The binder covers a patch on a bacterial histidine triad (HIT) family protein made up of a helix near the start of the chain, the loop that follows it, and a nearby strand with its adjoining loop. This surface mixes hydrophobic side chains with exposed backbone and charged groups.

Target sequence: METIFGKIARGEIAVSLVYEDELCVAFPDNAPIAPVHILVIPRHPFEDAYDADQETLGHLMQVAAKLGAQNCPDGFRLVINTGAEGGQSVQHLHVHVLGGRDMKWPPG

Starting minibinder, 67 residues: SREAFEAGANAFLINLYRELDRGEITPAEARELALRIARDYARSPSQFRELMAGFANVIEVFERDQQ

Predicted complex (target, then binder):
């Protein structure tokens, strides 16, 4: 199933990217919940973290952590929502980079 | 700032696509809404042109996907 994230990752919908390489792209979330809210998505349309291989997951997390450190020097949170109860609304794997405020506990 | 403009522009583009995809607006309504958003949000002629180009791209992608 083709999603809007798939279209963005292939460049069909031209959004401004804050990062890109051969494996992934990153851009601001359209409904941010924190002052810094960036999505990192693979170009390959893996549905979720169960669907993706170790190399892809590792790369996404490294990119997400780098963006987090660059934008939130005092700390950030990385989140992958999986499944309906995990809050996944788009069926294209995406890592949330959240920061720019106190990231509270508990998560939900 | 340039970063704030880009984040807002991305949000408008993604949300416009979602409204089209959900059948909440037609392509004609989307073109009309796009013009109104671009007029309200852009702070310069270049920002206006960027928004209109992005909205046109979104609508064309949606229309193509209906085939």
């Amino acid at each position: 199933m083709e999603t809007i994230f798939g279209k963005i990752a292939r460049g069909e919908i031209a959004v401004s990217l804050v990062y890109e390489d051969e494996l992934c792209v990153a851009f601001p979330d359209n409904a941010p919940i924190a002052p810094v809210h960036i999505l990192v998505i693979p170009r390959h349309p893996f549905e979720d973290a169960y669907d993706a291989d170790q190399e892809t997951l590792g790369h996404l997390m490294q990119v997400a952590a780098k963006l987090g450190a660059q934008n939130c020097p005092d700390g950030f949170r990385l989140v992958i929502n999986t499944g309906a109860e995990g809050g996944q609304s788009v069926q294209h794997l995406h890592v949330h980079v959240l920061g720019g405020r106190d990231m509270k506990w508990p998560p939900g | 700032s340039r970063e704030a403009f880009e984040a807002g522009a991305n949000a408008f583009l993604i949300n416009l696509y979602r409204e089209l995809d959900r059948g909440e607006i037609t392509p004609a309504e989307a073109r009309e809404l796009a013009l109104r958003i671009a007029r309200d949000y852009a702070r310069s002629p270049s920002q206006f042109r960027e928004l209109m180009a992005g909205f046109a791209n979104v609508i064309e992608v949606f229309e193509r996907d209906q085939q």

Binder helix 1 lies across the patch. Its Ile14 sits against target Ile4, Ile8, Phe27 and Asn30, and its Tyr17 against target Ile4, Lys7 and Ile13. Binder Glu6 and Asn10 meet the target around Ser16, while binder Ala11 and Asn15 meet it at Asn30. From helix 3, Asn57 hydrogen-bonds to the target's loop backbone, Val61 touches target Lys7 and Ile13, and Arg64 and Asp65 form salt bridges with target Glu12 and Lys7, respectively.

Every structure and outcome here is computed, and none comes from a laboratory measurement. Each trial changes the incumbent, the best binder design so far.

## Trial 1: position 65

The change p.Asp65Trp brings a large predicted loss. Binder Asp65 pairs with target Lys7, whereas the tryptophan variant cannot be placed reliably on the target. Removing the charge and adding a bulky ring may both contribute.

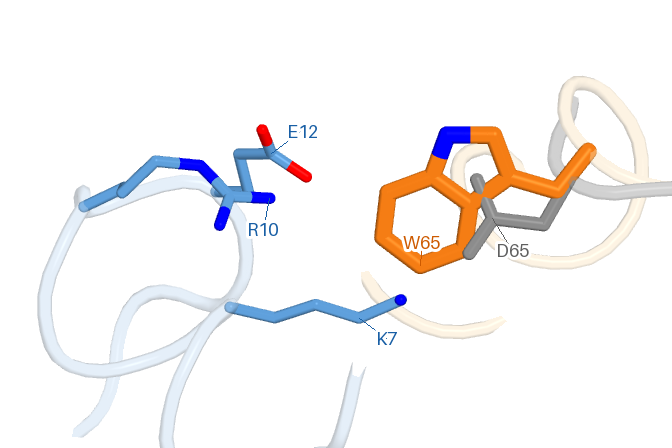
The p.Asp65Trp variant is laid onto the earlier pose near target Lys7, Arg10 and Glu12, with the old side chain gray, the new one orange and target residues blue. Here and below, any dashes link polar atoms that lie close in one sampled model; the text goes by what most predictions agree on, which may be fewer bonds.

## Trial 2: position 57

With p.Asn57Ser, predicted binding is weaker. The binder's asparagine hydrogen-bonds to the backbone of target Glu12 and Ala14. Serine is also polar but may be too short to bridge them, although the variant's placement is too uncertain to confirm this.

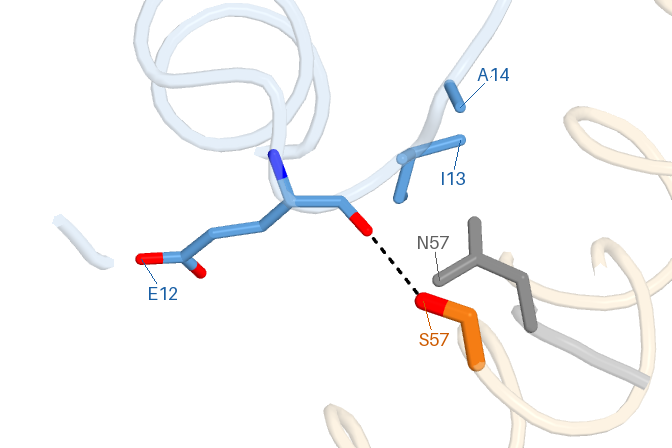
The change p.Asn57Ser is shown beside target Glu12, Ile13 and Ala14.

## Trial 3: position 26

The p.Thr26Asp variant is predicted to bind more tightly and becomes the incumbent. Position 26 lies in a binder loop, where neither residue keeps contact with the target, so the contacts do not explain the gain.

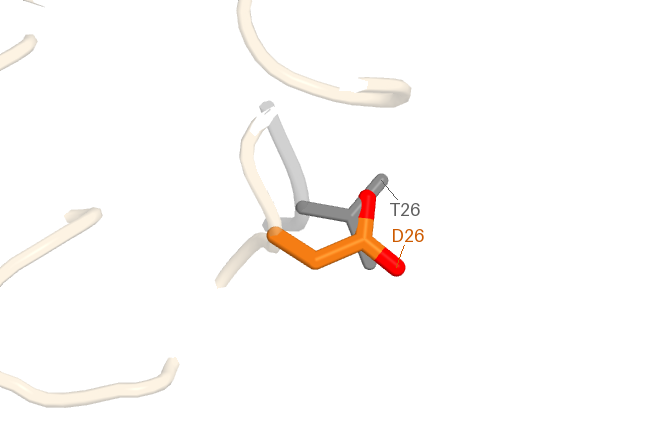
The change p.Thr26Asp is shown, with no target residue close enough to draw.

## Trial 4: position 6

For p.Glu6Ile, the result is a predicted loss. Binder Glu6 rests against target Ser16, and with isoleucine no dependable binding arrangement emerges. A branched hydrocarbon may be a poor neighbour for that small polar residue.

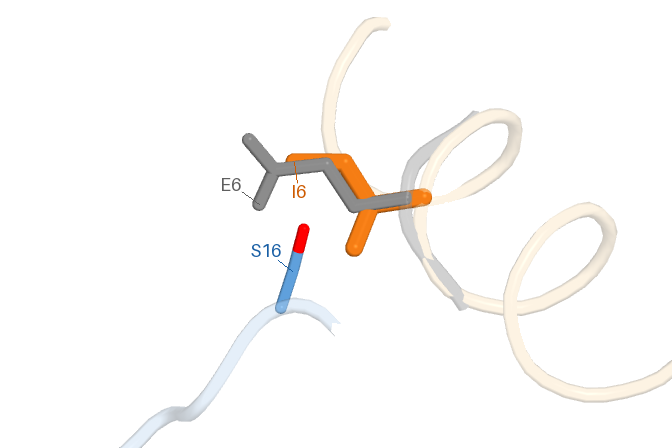
The change p.Glu6Ile appears next to target Ser16.

## Trial 5: positions 6 and 18

The pair p.Glu6His/p.Arg18Val leaves predicted binding about the same, and the incumbent stays. Histidine preserves the contact with target Ser16. Farther along helix 1, binder Arg18 only grazes target Phe5, Asn30 and Val90, and valine only grazes target Ile4. Both changes may be tolerated, though opposing effects could also cancel.

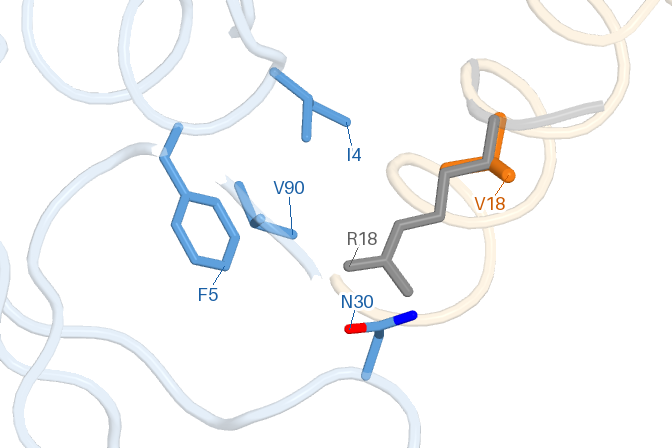
The p.Arg18Val change is shown with target Ile4, Phe5, Asn30 and Val90.

## Trial 6: position 10

A design carrying p.Asn10Ser is predicted to bind more weakly. Binder Asn10 lies against target Val15 and Ser16 and hydrogen-bonds to the Ser16 backbone. The serine variant has no well-defined pose, perhaps because a shorter side chain cannot supply both the packing and the bond.

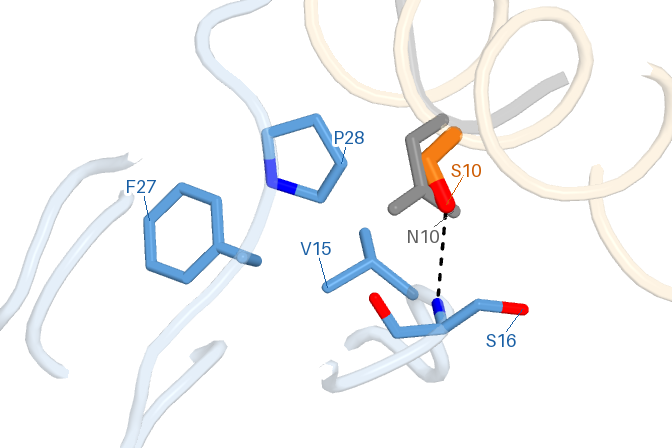
Target Val15, Ser16, Phe27 and Pro28 are drawn around p.Asn10Ser.

## Trial 7: position 65

Predicted binding is weaker with p.Asp65Ser. Binder Asp65 forms its salt bridge with target Lys7 but also lies near the like charge of target Glu12. Serine makes no lasting target contact, which suggests that the attraction given up matters more than any repulsion relieved.

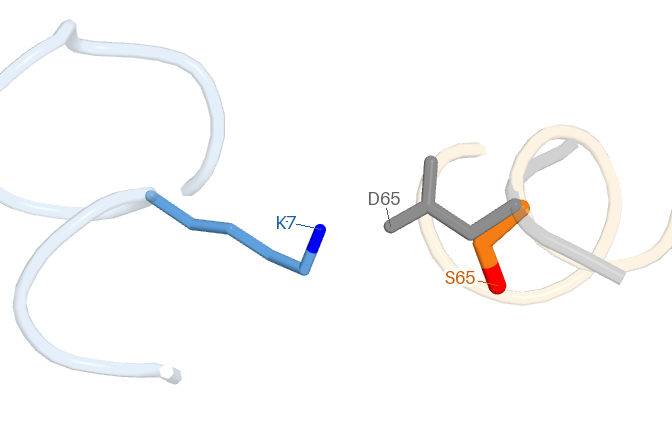
The change p.Asp65Ser is shown near target Lys7.

## Trial 8: position 6

The change p.Glu6Tyr gives a predicted loss. Tyrosine still touches target Ser16, but over on helix 3, binder Val61 loses contact with target Ile13. The larger ring may shift how the binder sits, so a preserved local contact can hide a cost elsewhere.

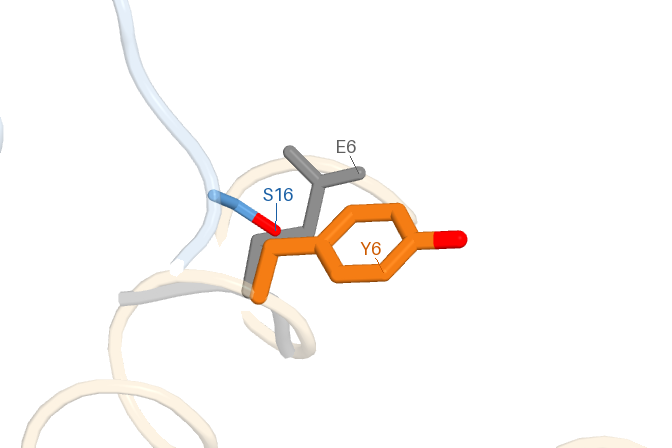
The change p.Glu6Tyr is drawn with target Ser16.

## Trial 9: positions 21 and 62

With p.Asp21Glu/p.Phe62Trp, predicted binding is stronger, and both changes join Asp26 in the incumbent. One lengthens an acidic side chain on helix 1, and the other enlarges an aromatic ring on helix 3. Neither position consistently touches the target before or after, so the contacts leave the gain unexplained, and neither change can be credited alone.

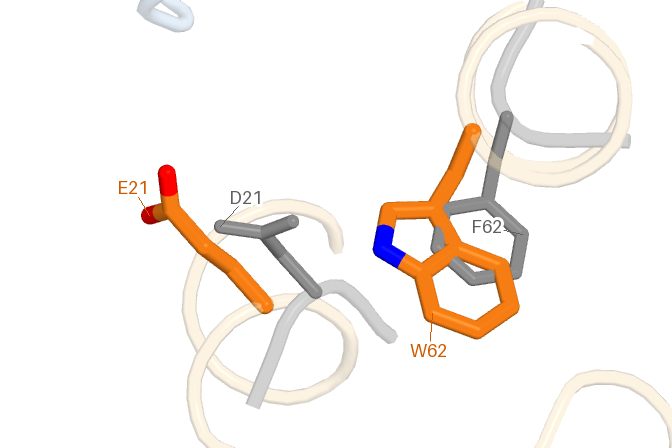
The changes p.Asp21Glu/p.Phe62Trp are shown, with no target residue within drawing distance.

## Trial 10: position 15

The p.Asn15Thr variant is predicted to bind more weakly. Binder Asn15 both hydrogen-bonds to target Asn30 and nestles against it. Threonine keeps a hydrogen bond but loses the packing, suggesting that close fit matters here as well as polarity.

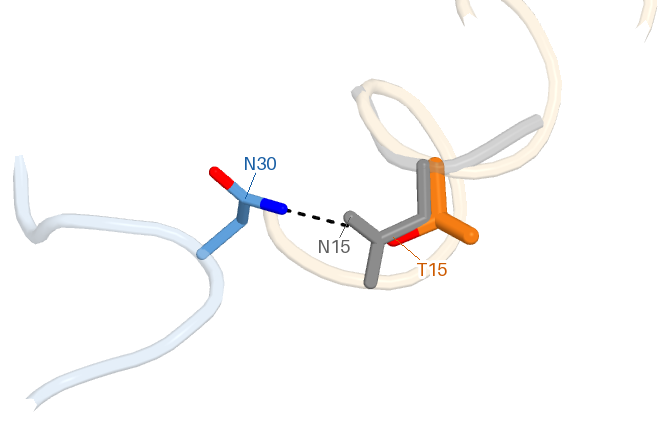
The change p.Asn15Thr appears beside target Asn30.

## Trial 11: position 57

A large predicted loss follows p.Asn57Tyr. In the incumbent, binder Asn57 hydrogen-bonds to the backbone of target Glu12, while the tyrosine variant finds no convincing placement. Its ring is probably too large for a position so close to the target's main chain.

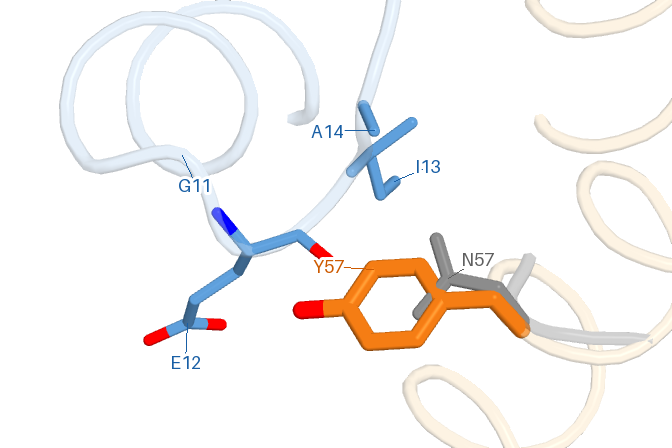
The p.Asn57Tyr variant is laid onto the earlier pose beside target Gly11, Glu12, Ile13 and Ala14.

## Trial 12: position 15

Predicted binding is far weaker with p.Asn15Leu. Leucine is close to asparagine in size but cannot make its side-chain hydrogen bond to target Asn30, and the binder's position becomes uncertain. Since threonine keeps a bond and costs less, a polar partner for Asn30 appears important.

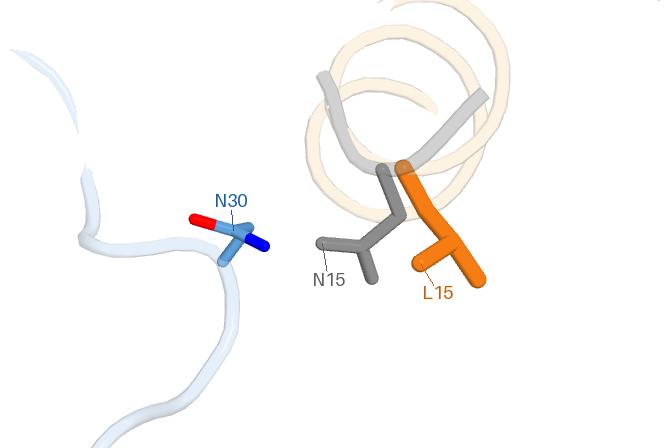
The change p.Asn15Leu is shown with target Asn30.

## Trial 13: positions 10 and 17

Together, p.Asn10Val/p.Tyr17Leu produce a large predicted loss. Valine cannot reproduce binder Asn10's hydrogen bond to the target Ser16 backbone, and leucine offers less surface than the ring lying across target Ile4, Lys7 and Ile13. The variant has no trustworthy pose, and either change or both could be responsible.

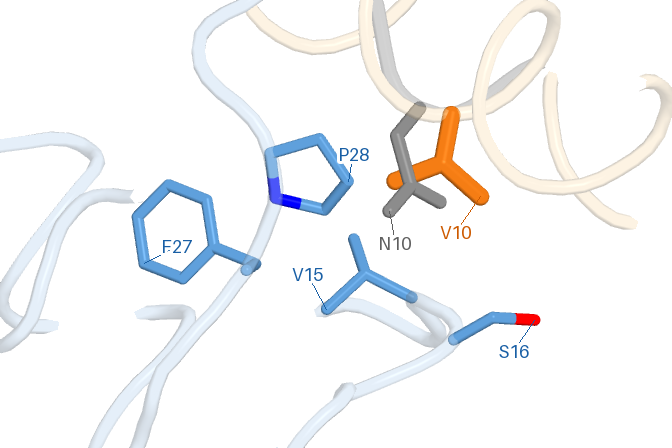
The p.Asn10Val change is drawn with target Val15, Ser16, Phe27 and Pro28.

## Trial 14: position 18

The change p.Arg18Phe brings a large predicted gain and is carried into the incumbent. Binder Arg18, which at this stage hydrogen-bonds to target Ser89, gives way to a ring resting against target Ile4 and Val90. Covering these hydrophobic side chains probably outweighs the lost bond. The valine in trial 5 may have been too short to do the same, though it came with another change.

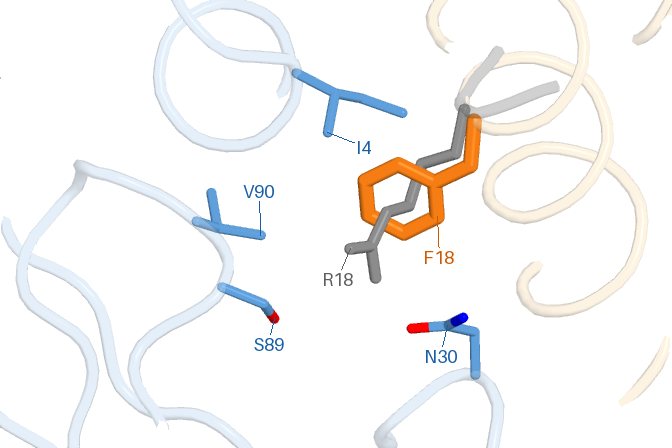
The change p.Arg18Phe is shown among target Ile4, Asn30, Ser89 and Val90.

## Trial 15: position 10

With p.Asn10Gln, the design is predicted to bind much more weakly. Glutamine retains the contact with target Val15 and the bond to the Ser16 backbone, but no longer fits against Ser16. Binder Glu6, Ala7 and Ile14 also lose contact with target Ser16, Pro28 and Ile8, respectively, although binder Asp65 gains packing against target Lys7. The extra methylene group may push helix 1 out of place.

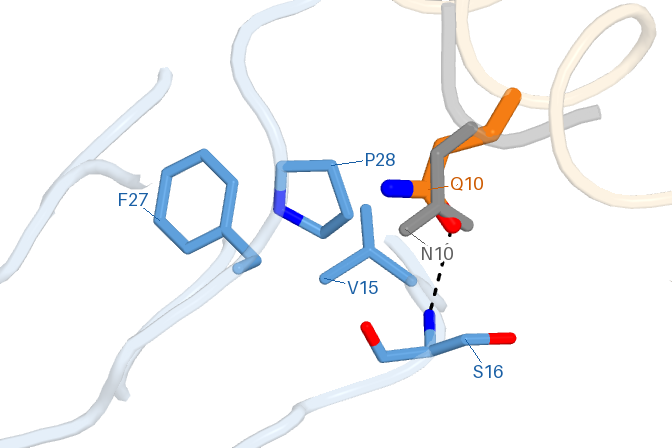
Target Val15, Ser16, Phe27 and Pro28 appear alongside p.Asn10Gln.

## Trial 16: position 6

The outcome of p.Glu6Trp is a predicted loss. Tryptophan maintains contact with target Ser16, but binder Ala7 parts from target Pro28, and binder Asn57 loses its bond to the target Ala14 backbone. As with tyrosine, a large ring here seems to disturb other parts of the interface.

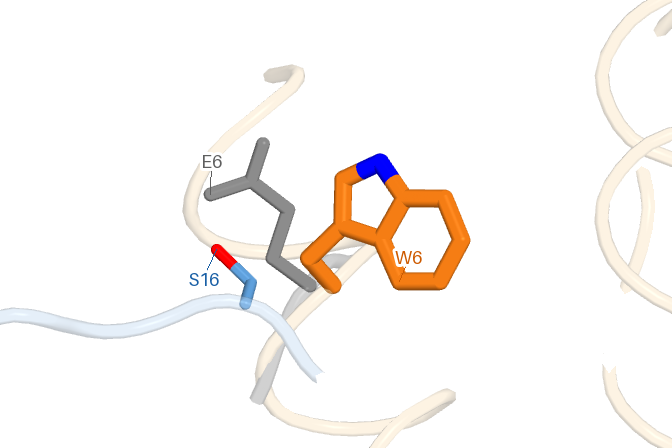
The change p.Glu6Trp is shown next to target Ser16.

## Trial 17: position 57

For p.Asn57Glu, predicted binding is far weaker. Binder Asn57 bonds to the backbone of target Glu12 and Ala14, whereas glutamate keeps only the Ala14 bond. Binder Ala7 also loses contact with target Pro28. An amide can both donate and accept hydrogen bonds, while a carboxylate only accepts, which together with the added length may explain the loss.

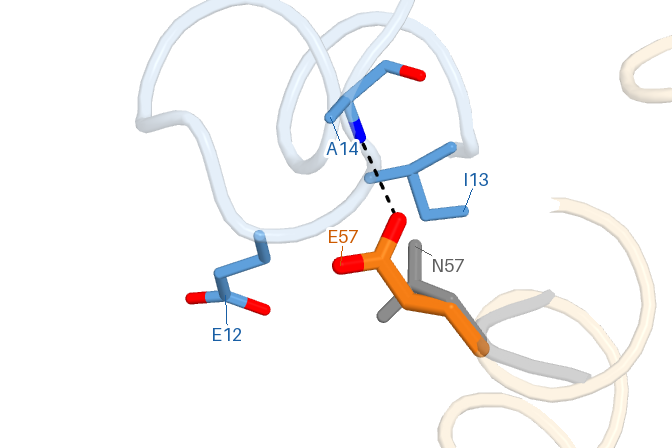
The change p.Asn57Glu is drawn beside target Glu12, Ile13 and Ala14.

## The final design

The best design overall is the incumbent from trial 14. It carries p.Arg18Phe/p.Asp21Glu/p.Thr26Asp/p.Phe62Trp, has a confidently modelled interface, and is predicted to bind far more tightly than the starting design.

Final sequence: SREAFEAGANAFLINLYFELERGEIDPAEARELALRIARDYARSPSQFRELMAGFANVIEVWERDQQ

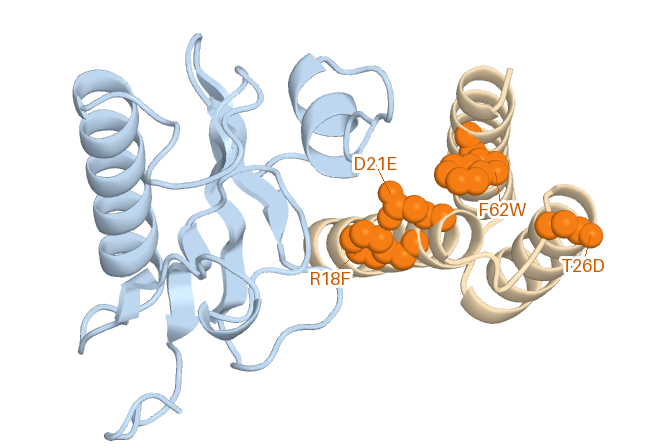
The whole final complex is shown with the target pale blue, the binder pale orange and the side chains that differ from the start as orange spheres.

## What this target wants from a binder

The predictions favor a hydrophobic face on binder helix 1, with Ile14, Tyr17 and Phe18 gathered around target Ile4. The clearest evidence is for phenylalanine at position 18, which also reaches target Val90. Binder Ile14 and Tyr17, like Val61 and Arg64 on helix 3, are supported by their modelled contacts but are never changed on their own.

Around that face, the predictions favor polar side chains of closely matched length. Asparagine is preferred at binder positions 10 and 57, where it bonds to the target's loop backbone, and at position 15, where it meets target Asn30. Every replacement tried at these positions gives a predicted loss, even when a hydrogen bond survives. Aspartate is favored at binder position 65, opposite target Lys7. Binder Asp26 and the Glu21/Trp62 pair are also favored, for reasons the contacts do not reveal.

The changes to avoid, on these predictions, are resizing those asparagines or making them hydrophobic, removing the negative charge at binder position 65, and placing isoleucine or a large aromatic ring at binder position 6, where glutamate serves and histidine may be tolerated.